# Side-chain changes in a minibinder against phosphoenolpyruvate–glycerone phosphotransferase

The target is phosphoenolpyruvate–glycerone phosphotransferase from Thermoprotei.

Target sequence: MVGIVIISHSKKLAEGVKELVEQMVKGDVKIEAVGGVAVDPNALGTDPIRVKEAIMKVMDEQGVLILGDFGSAILSARVALNMIPPEIRSKIAIANAPLVEGAFVAAVEASTGENLETVKKAAEEARNLRKL

Starting binder: SKDKIFSSKEISELTKKLKKESKKNEEVRKLFYQVDYLIQRYAGKGLDSEEFIRKASKLLNLFIKEINQ

Predicted starting complex, target first:
């Protein structure tokens, strides 16, 4: 199964997205939320060490998909990837997707046993979901 | 516990039952959100594709297990 890491500048936002998706998706999909810097109220990004820990916590047979709210949160994910051995790093992908819809779509696709490439593409296609 | 691959017609019938049961069971409601997403995603490709049938069948087997508890 693909594990999911949700990254936001805001811990509350990342946790809120995780909670919403867990209320909408039945299955044993591993989801971890990462956000904020607890000891520095002026920090605007995520801690790459916490991102690495979240990746390893949700790592499963089919890898990990990372979703973020802003590009600066994704930069923290790239820093975290440099701390991970190359053989494990190849099982980690970053989606260019809307955070909320992308996380839901990723969780549905992961829950049906799809591989990392399929889960990533589906999450990225969430930008096309209509609200109107 | 052997999961079944449902026909397109069986999926349609089970989805109607799933929608009805989702009104009174939170775990079933999750499965309805997931199946409803799949129907939306595959509507243009056709609801008889191998990918849709496989994914929808997995979720509908979970539905049957949930209502038989």
């Amino acid at each position: 199964m693909v594990g999911i890491v949700i990254i936001s500048h805001s811990k509350k936002l990342a946790e809120g997205v995780k909670e919403l998706v867990e209320q909408m998706v039945k299955g044993d999909v591993k989801i971890e939320a990462v956000g904020g810097v607890a000891v520095d109220p002026n920090a605007l990004g995520t801690d790459p060490i916490r991102v690495k820990e979240a990746i390893m916590k949700v790592m499963d047979e089919q890898g990990v998909l990372i979703l973020g709210d802003f590009g600066s949160a994704i930069l923290s994910a790239r820093v975290a990837l440099n701390m991970i051995p190359p053989e494990i790093r190849s099982k980690i992908a970053i989606a260019n997707a809307p955070l909320v819809e992308g996380a839901f779509v990723a969780a549905v696709e992961a829950s049906t046993g799809e591989n990392l490439e399929t889960v990533k593409k589906a999450a990225e296609e969430a930008r096309n979901l209509r609200k109107l | 516990s052997k999961d079944k691959i449902f026909s397109s017609k069986e999926i349609s019938e089970l989805t109607k039952k799933l929608k009805k049961e989702s009104k009174k069971n939170e775990e079933v409601r999750k499965l309805f959100y997931q199946v409803d997403y799949l129907i939306q995603r595959y509507a243009g490709k056709g609801l008889d594709s191998e990918e849709f049938i496989r994914k929808a069948s997995k979720l509908l087997n979970l539905f049957i297990k949930e209502i038989n508890q």

Every structure and every shift in binding here comes from prediction, not measurement.

## The target's K26 loop and acidic patch

Trial 1 makes K30D+L31W+K55H+L59S in the starting binder, our initial reference. Binder K30 hydrogen-bonds to the target's E22 backbone and lies along Q23 through K26. L31 touches target K26, L59 touches target T112, and K55 forms a salt bridge with target E109 while contacting T112 and E114.

Compared with the reference, predicted binding is far weaker. No reliable bound structure emerges, so explanations are tentative, but aspartate may be too short to replace the binder's K30.

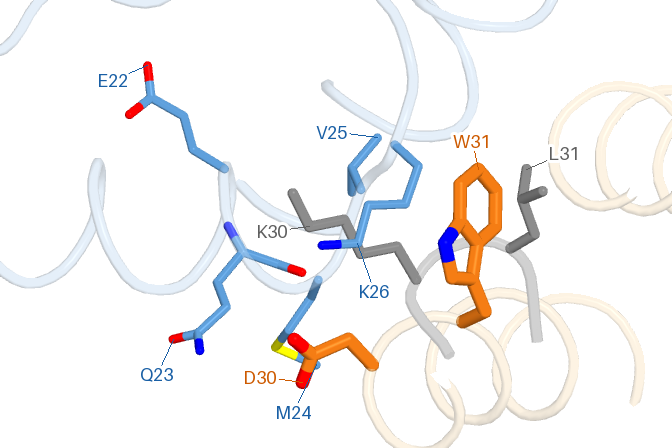
K30D+L31W beside target E22 through K26, with old side chains gray, new ones orange and target residues blue. In every panel, a dashed line is a polar contact in that particular model; some don't hold up in repeat predictions, and the text doesn't count them.

Trial 2 is E27Q+Y33V+R41L. Binder E27 and R41 form salt bridges with target K26 and E109, respectively, and Y33 rests on target M24. Modelled binding drops sharply, and the binder's placement is uncertain. Glutamine and leucine are neutral, making lost charge pairing a plausible cause.

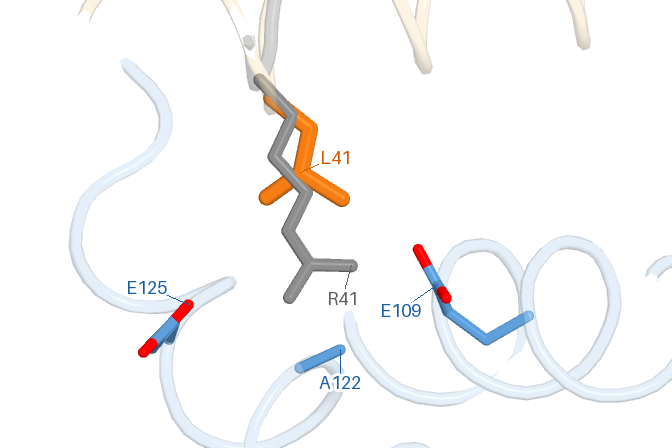
R41L, laid onto the reference pose, near target E109, A122 and E125.

Trial 3 combines K20Q+K30R+Y33W. Binder K20 has no lasting target contact, while K30 and Y33 both touch target M24. The variant is predicted to be a severely compromised binder, with no dependable pose. Arginine keeps the charge and tryptophan the aromatic character, so shape may matter around M24.

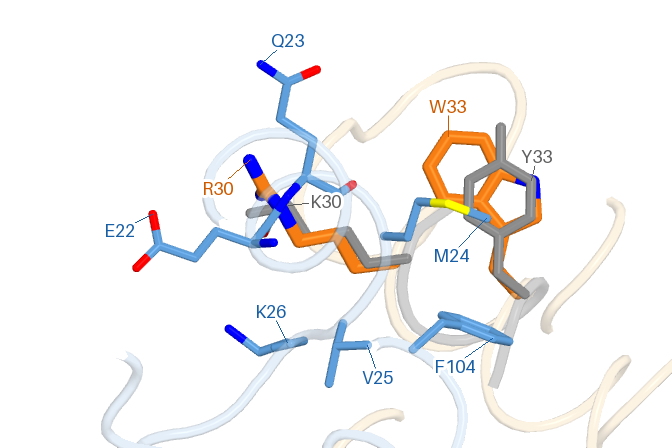
K30R+Y33W with target E22 through K26 and F104.

Trial 4 introduces L31Q+K55L+E66W. Binder L31 touches target K26, E66 pairs with that same lysine, and K55 pairs with target E109. Computed binding comes out far weaker than for the reference. The new contacts are unresolved, but neither leucine nor tryptophan can maintain a salt bridge, which could loosen both sides of the site.

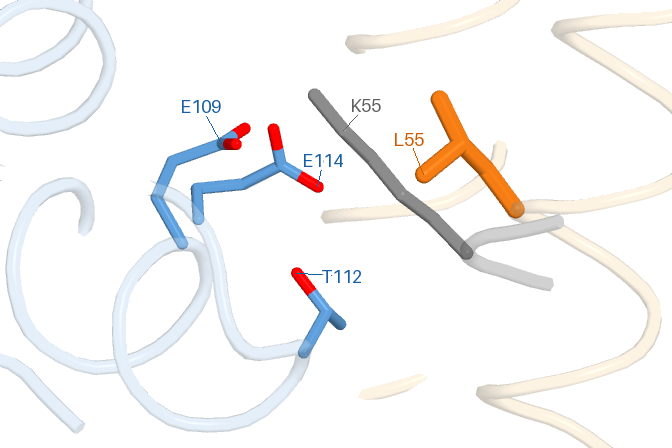
K55L, superimposed on the reference pose, beside target E109, T112 and E114.

## The target helix around V108 and its flanks

Trial 5 makes Y37V+R54V+K55A. Binder Y37 lies against target F104, V105 and V108 and hydrogen-bonds to E109, while R54 and K55 pair with target E114 and E109. These changes make for a much worse predicted binder, without a trustworthy pose. The small replacements probably give up both hydrophobic coverage and attraction to the glutamates.

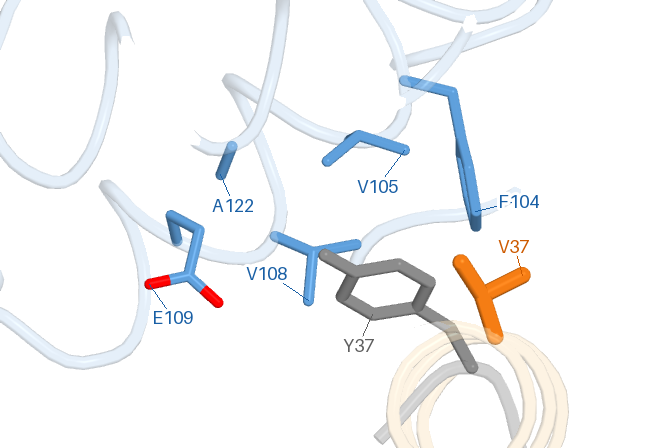
Y37V among target F104, V105, V108 and E109.

Trial 6 is E27D+L31M+Y37W+L38F. Binder E27 and L31 meet target K26, Y37 covers the target's hydrophobic patch, and L38 only grazes target E109. Against the reference, expected binding is far weaker. No clear arrangement is found; the larger rings may crowd the target helix, or the shorter acid may reach K26 poorly.

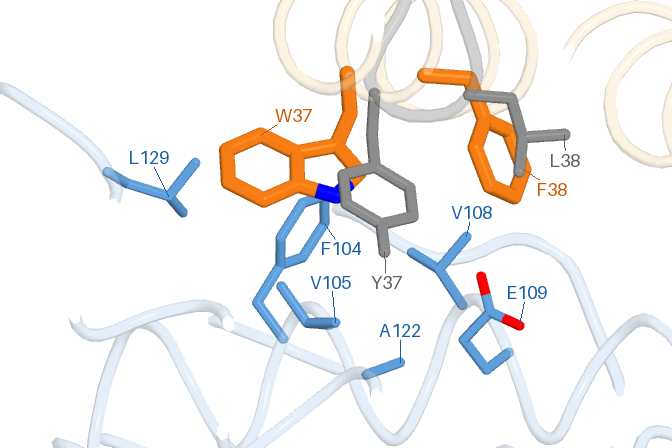
Y37W+L38F near target F104, V105, V108, E109 and L129.

Trial 7 applies E27K+K55E+E66Y. Binder E27 and E66 both pair with target K26, and K55 with target E109. Binding falls steeply in the model, leaving the pose undetermined. The charge reversals would put lysine near lysine and glutamate near glutamate, so repulsion is a likely contributor. The starting design remains the reference.

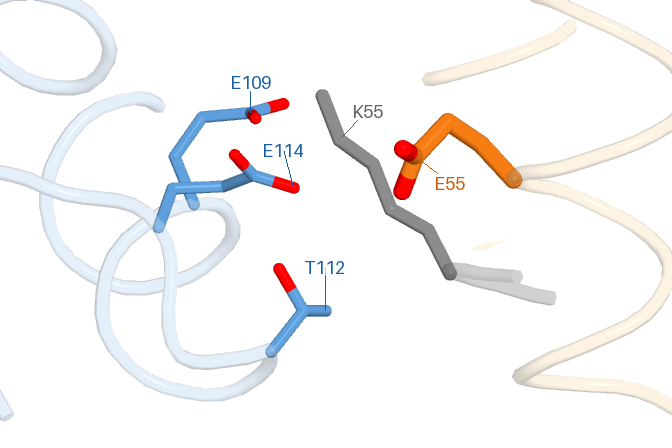
K55E with target E109, T112 and E114.

## Binder helix 2, facing target M24, K26 and E109

Trial 8 makes T15I+E26P+L31V+Y33F. Binder T15 and E26 have no persistent contact with the target, L31 touches target K26, and Y33 touches target M24. The variant behaves as an improved binder in the prediction and becomes the reference.

V31 and F33 keep their predecessors' partners, and I15 and P26 stay off the interface. Binder Q34 and L62 now nestle against target K26, while K58 loses a hydrogen bond to the target's T112 backbone. Phenylalanine may suit the nonpolar methionine, and proline may steady the beginning of helix 2, but no single change can be credited.

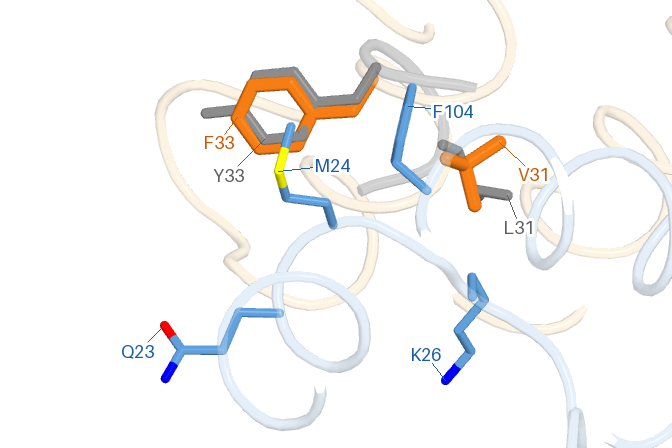
Y33F+L31V beside target Q23, M24, K26 and F104.

Trial 9 adds L18V+I39V+R41K. Of these binder residues, only R41 steadily contacts the target, through its salt bridge with E109. Predicted binding comes out stronger than for the reference, and all three changes are carried forward.

K41 preserves the bridge, and binder E66 now also leans against target K26. Lysine may fit the acidic site better, or the valines may adjust the binder's own packing; the contacts do not settle which.

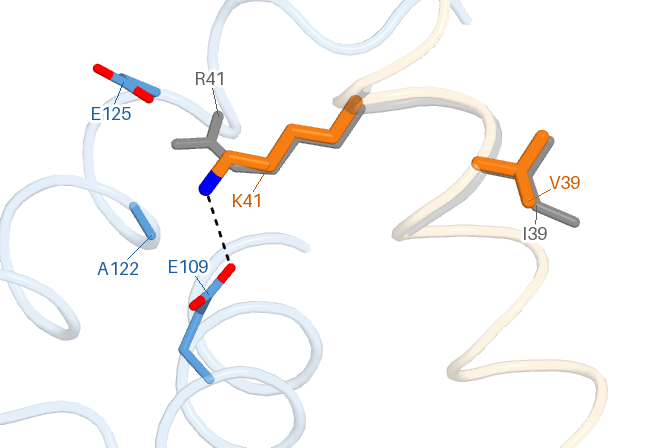
R41K+I39V with target E109, A122 and E125.

Trial 10 is E27D+K30D+F33M+Q34Y. Binder E27 and K30 engage the target's K26 loop, and F33 now touches target F104 as well as M24. Q34 contacts target V25, K26 and V108, hydrogen-bonding to the K26 backbone and to S111.

The set makes for a far worse binder by prediction, with no credible placement. A tyrosine ring may not fit where glutamine links the target's loop and helix, though the other changes could be equally responsible.

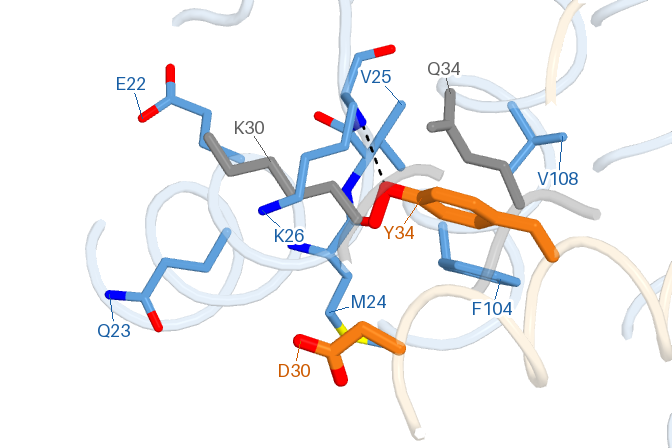
Q34Y+K30D near target E22 through K26, F104 and V108.

## Binder helices 2 and 3, between target K26 and E114

Trial 11 combines E27L+Y37F+K58R+L59M. Binder E27 pairs with target K26, Y37 hydrogen-bonds to target E109, and K58 and L59 rest on target T112. Relative to the reference, computed binding is much weaker. The geometry is uncertain, but losing E27's charge and Y37's hydroxyl plausibly removes useful polar contacts. The same tyrosine-to-phenylalanine swap was accommodated at binder position 33, where the hydroxyl had no target partner.

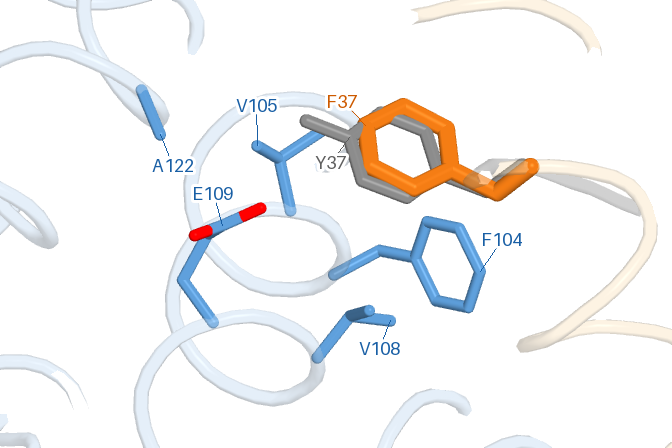
Y37F beside target F104, V105, V108 and E109.

Trial 12 makes E27V+R54E+E66W, replacing the binder glutamates that pair with target K26 and the arginine that pairs with target E114. Binding drops heavily, per the model, and no pose is well supported. Target K26 would lose its acidic partners while E114 would face a like charge, and either could hurt.

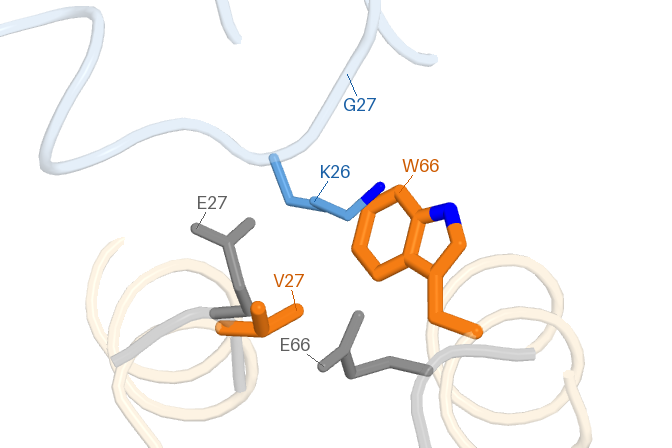
E66W+E27V around target K26 and G27.

Trial 13 introduces E27Y+K30M+K55L. The original binder residues make polar contacts with target K26, the E22 backbone and E109, respectively. The variant is modelled as a badly compromised binder whose position is unclear. The replacements offer packing surface but no charge, suggesting that hydrophobic bulk alone is insufficient here.

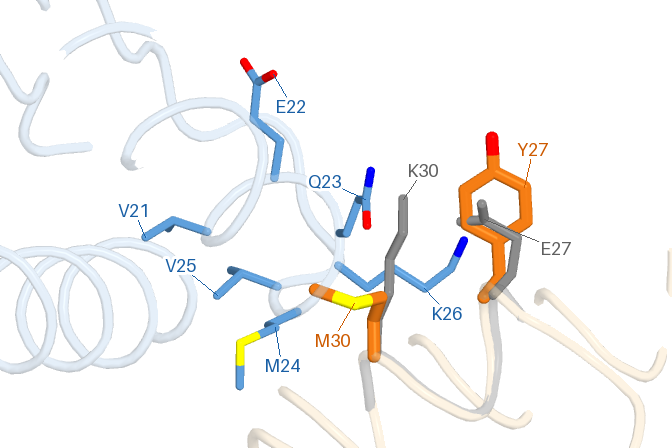
K30M+E27Y, laid onto the reference pose, along target V21 through K26.

Trial 14 is K30P+K58L+L62T. Binder K30 reaches the target's E22 backbone, K58 touches target T112, and L62 touches target K26. Expected binding comes out far weaker than for the reference.

Each new residue keeps the old packing partners, but P30 lacks the hydrogen bond, and binder E66 no longer presses against target K26. Binder K55 gains a salt bridge with target E114, while binder E51 brings a like charge near that glutamate. The missing bond, repulsion or proline strain within the helix could each contribute.

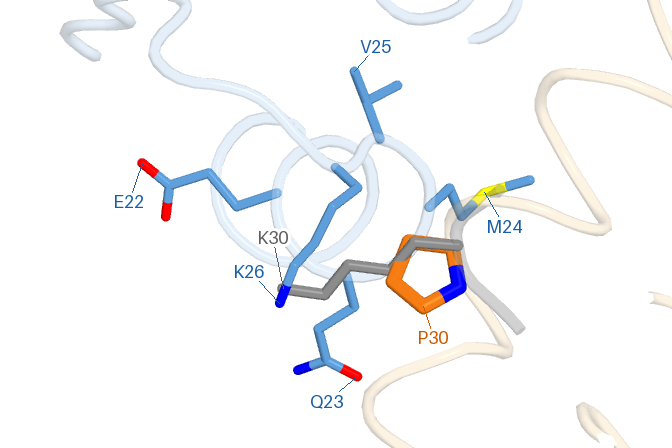
K30P alongside target E22 through K26.

Trial 15 applies F33V+K41H+L62Y. Binder F33 contacts target M24 and F104, K41 pairs with target E109, and L62 meets target K26. The changes yield a much worse predicted binder.

Y62 touches target K26, G27 and S111 and hydrogen-bonds to the S111 backbone, and V33 retains its partners. However, H41 loses the bridge and merely brushes target E125, while binder Q34 and E66 lose packing against target V108 and K26, respectively. These losses may outweigh the tyrosine's gains: a new hydrogen bond does not guarantee a better design.

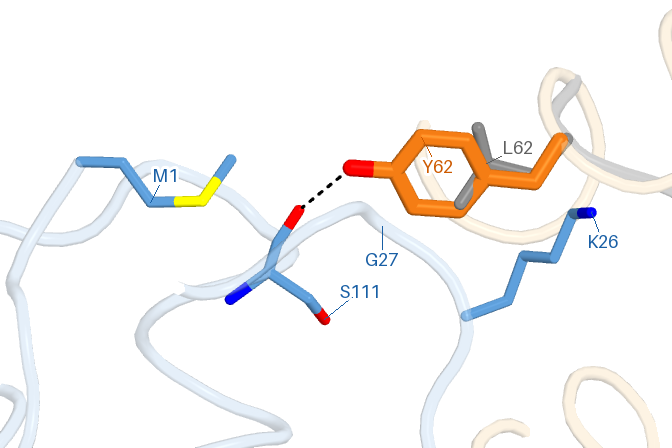
L62Y with target M1, K26, G27 and S111.

## The target's E22 backbone and the surface around E109

Trial 16 makes K30E+F33L+Y37F+R54V. Binder K30 and Y37 hydrogen-bond to target E22 and E109, F33 covers target M24 and F104, and R54 pairs with target E114. Versus the reference, modelled binding is far weaker, with no settled pose. The replacements cannot reproduce those polar side-chain interactions, which probably explains part of the decline.

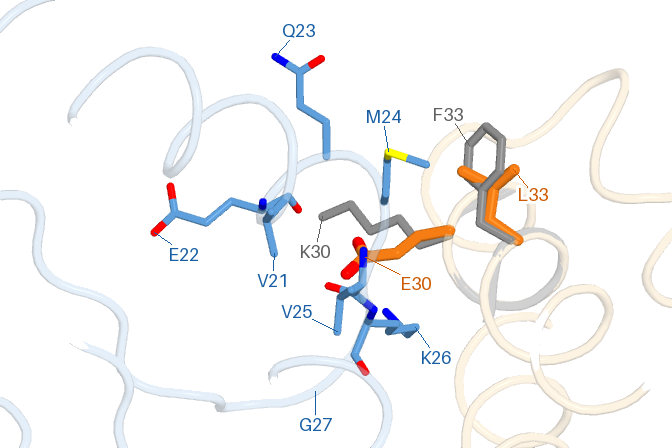
K30E+F33L, superimposed on the reference pose, near target V21 through G27.

Trial 17 is K30R+Y37L+K65R. Binder K30 runs along target E22 through K26, Y37 sits on the target helix around V108, and K65 has no stable target partner. Predicted binding drops greatly, and new contacts cannot be assigned. Although the charges are conserved, leucine lacks tyrosine's ring and hydroxyl, and arginine's broad tip may fit poorly at position 30.

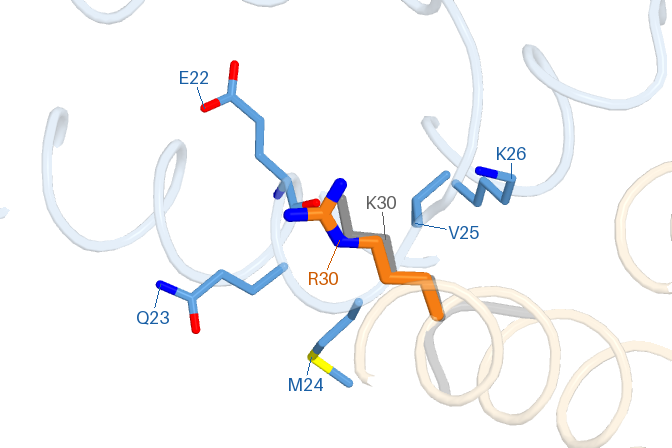
K30R next to target E22 through K26.

Trial 18 combines V31Y+R54Y+K55H. Binder V31 touches target K26, while R54 and K55 pair with target E114 and E109. In the calculation, the variant behaves as a greatly compromised binder with no reliable placement. Tyrosine may crowd position 31, and neither tyrosine nor a mostly neutral histidine is likely to complement the acidic patch as well.

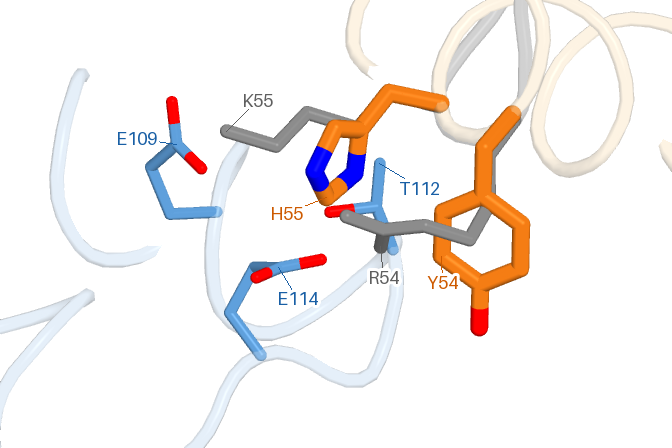
K55H+R54Y, laid onto the reference pose, with target E109, T112 and E114.

## The interface as a whole

The best design is the reference from trial 9, carrying T15I+L18V+E26P+L31V+Y33F+I39V+R41K. It is predicted to bind far better than the start, with a confidently modelled interface.

Final binder: SKDKIFSSKEISELIKKVKKESKKNPEVRKVFFQVDYLVQKYAGKGLDSEEFIRKASKLLNLFIKEINQ

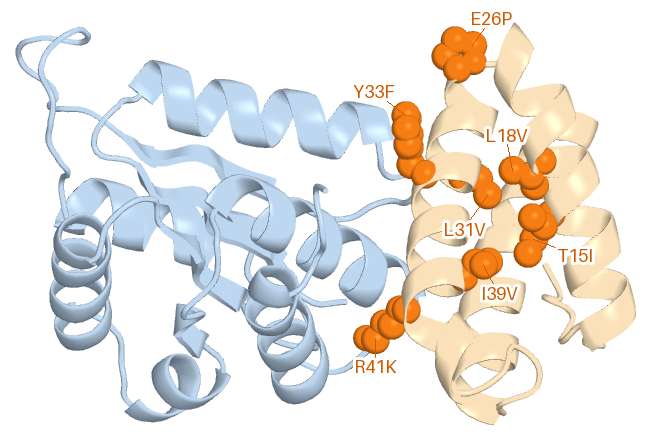
The final complex, with the target pale blue, the binder pale orange and side chains that differ from the start as orange spheres.

Because changes always come in groups, preferences at single positions are inferences. On binder helix 2, the predictions favor lysine at 30 for the target's E22 backbone, glutamine at 34 between target K26 and S111, and tyrosine at 37 to cover target F104, V105 and V108 while bonding to E109. They also favor a compact nonpolar residue at 31 and phenylalanine at 33, against target M24 and F104.

Around this center, the predictions favor complementary charges: glutamates at binder 27 and 66 for target K26, lysines at 41 and 55 for target E109, and arginine at 54 for target E114. Binder K58 and L59 supply packing against target T112, and L62 against target K26.

The predictions disfavor combinations that neutralize or reverse those charges, put large rings at binder position 31, or replace binder K30, Q34 or Y37. The designs they favor pair modest interface changes with changes outside the contact surface, leaving the salt bridges intact.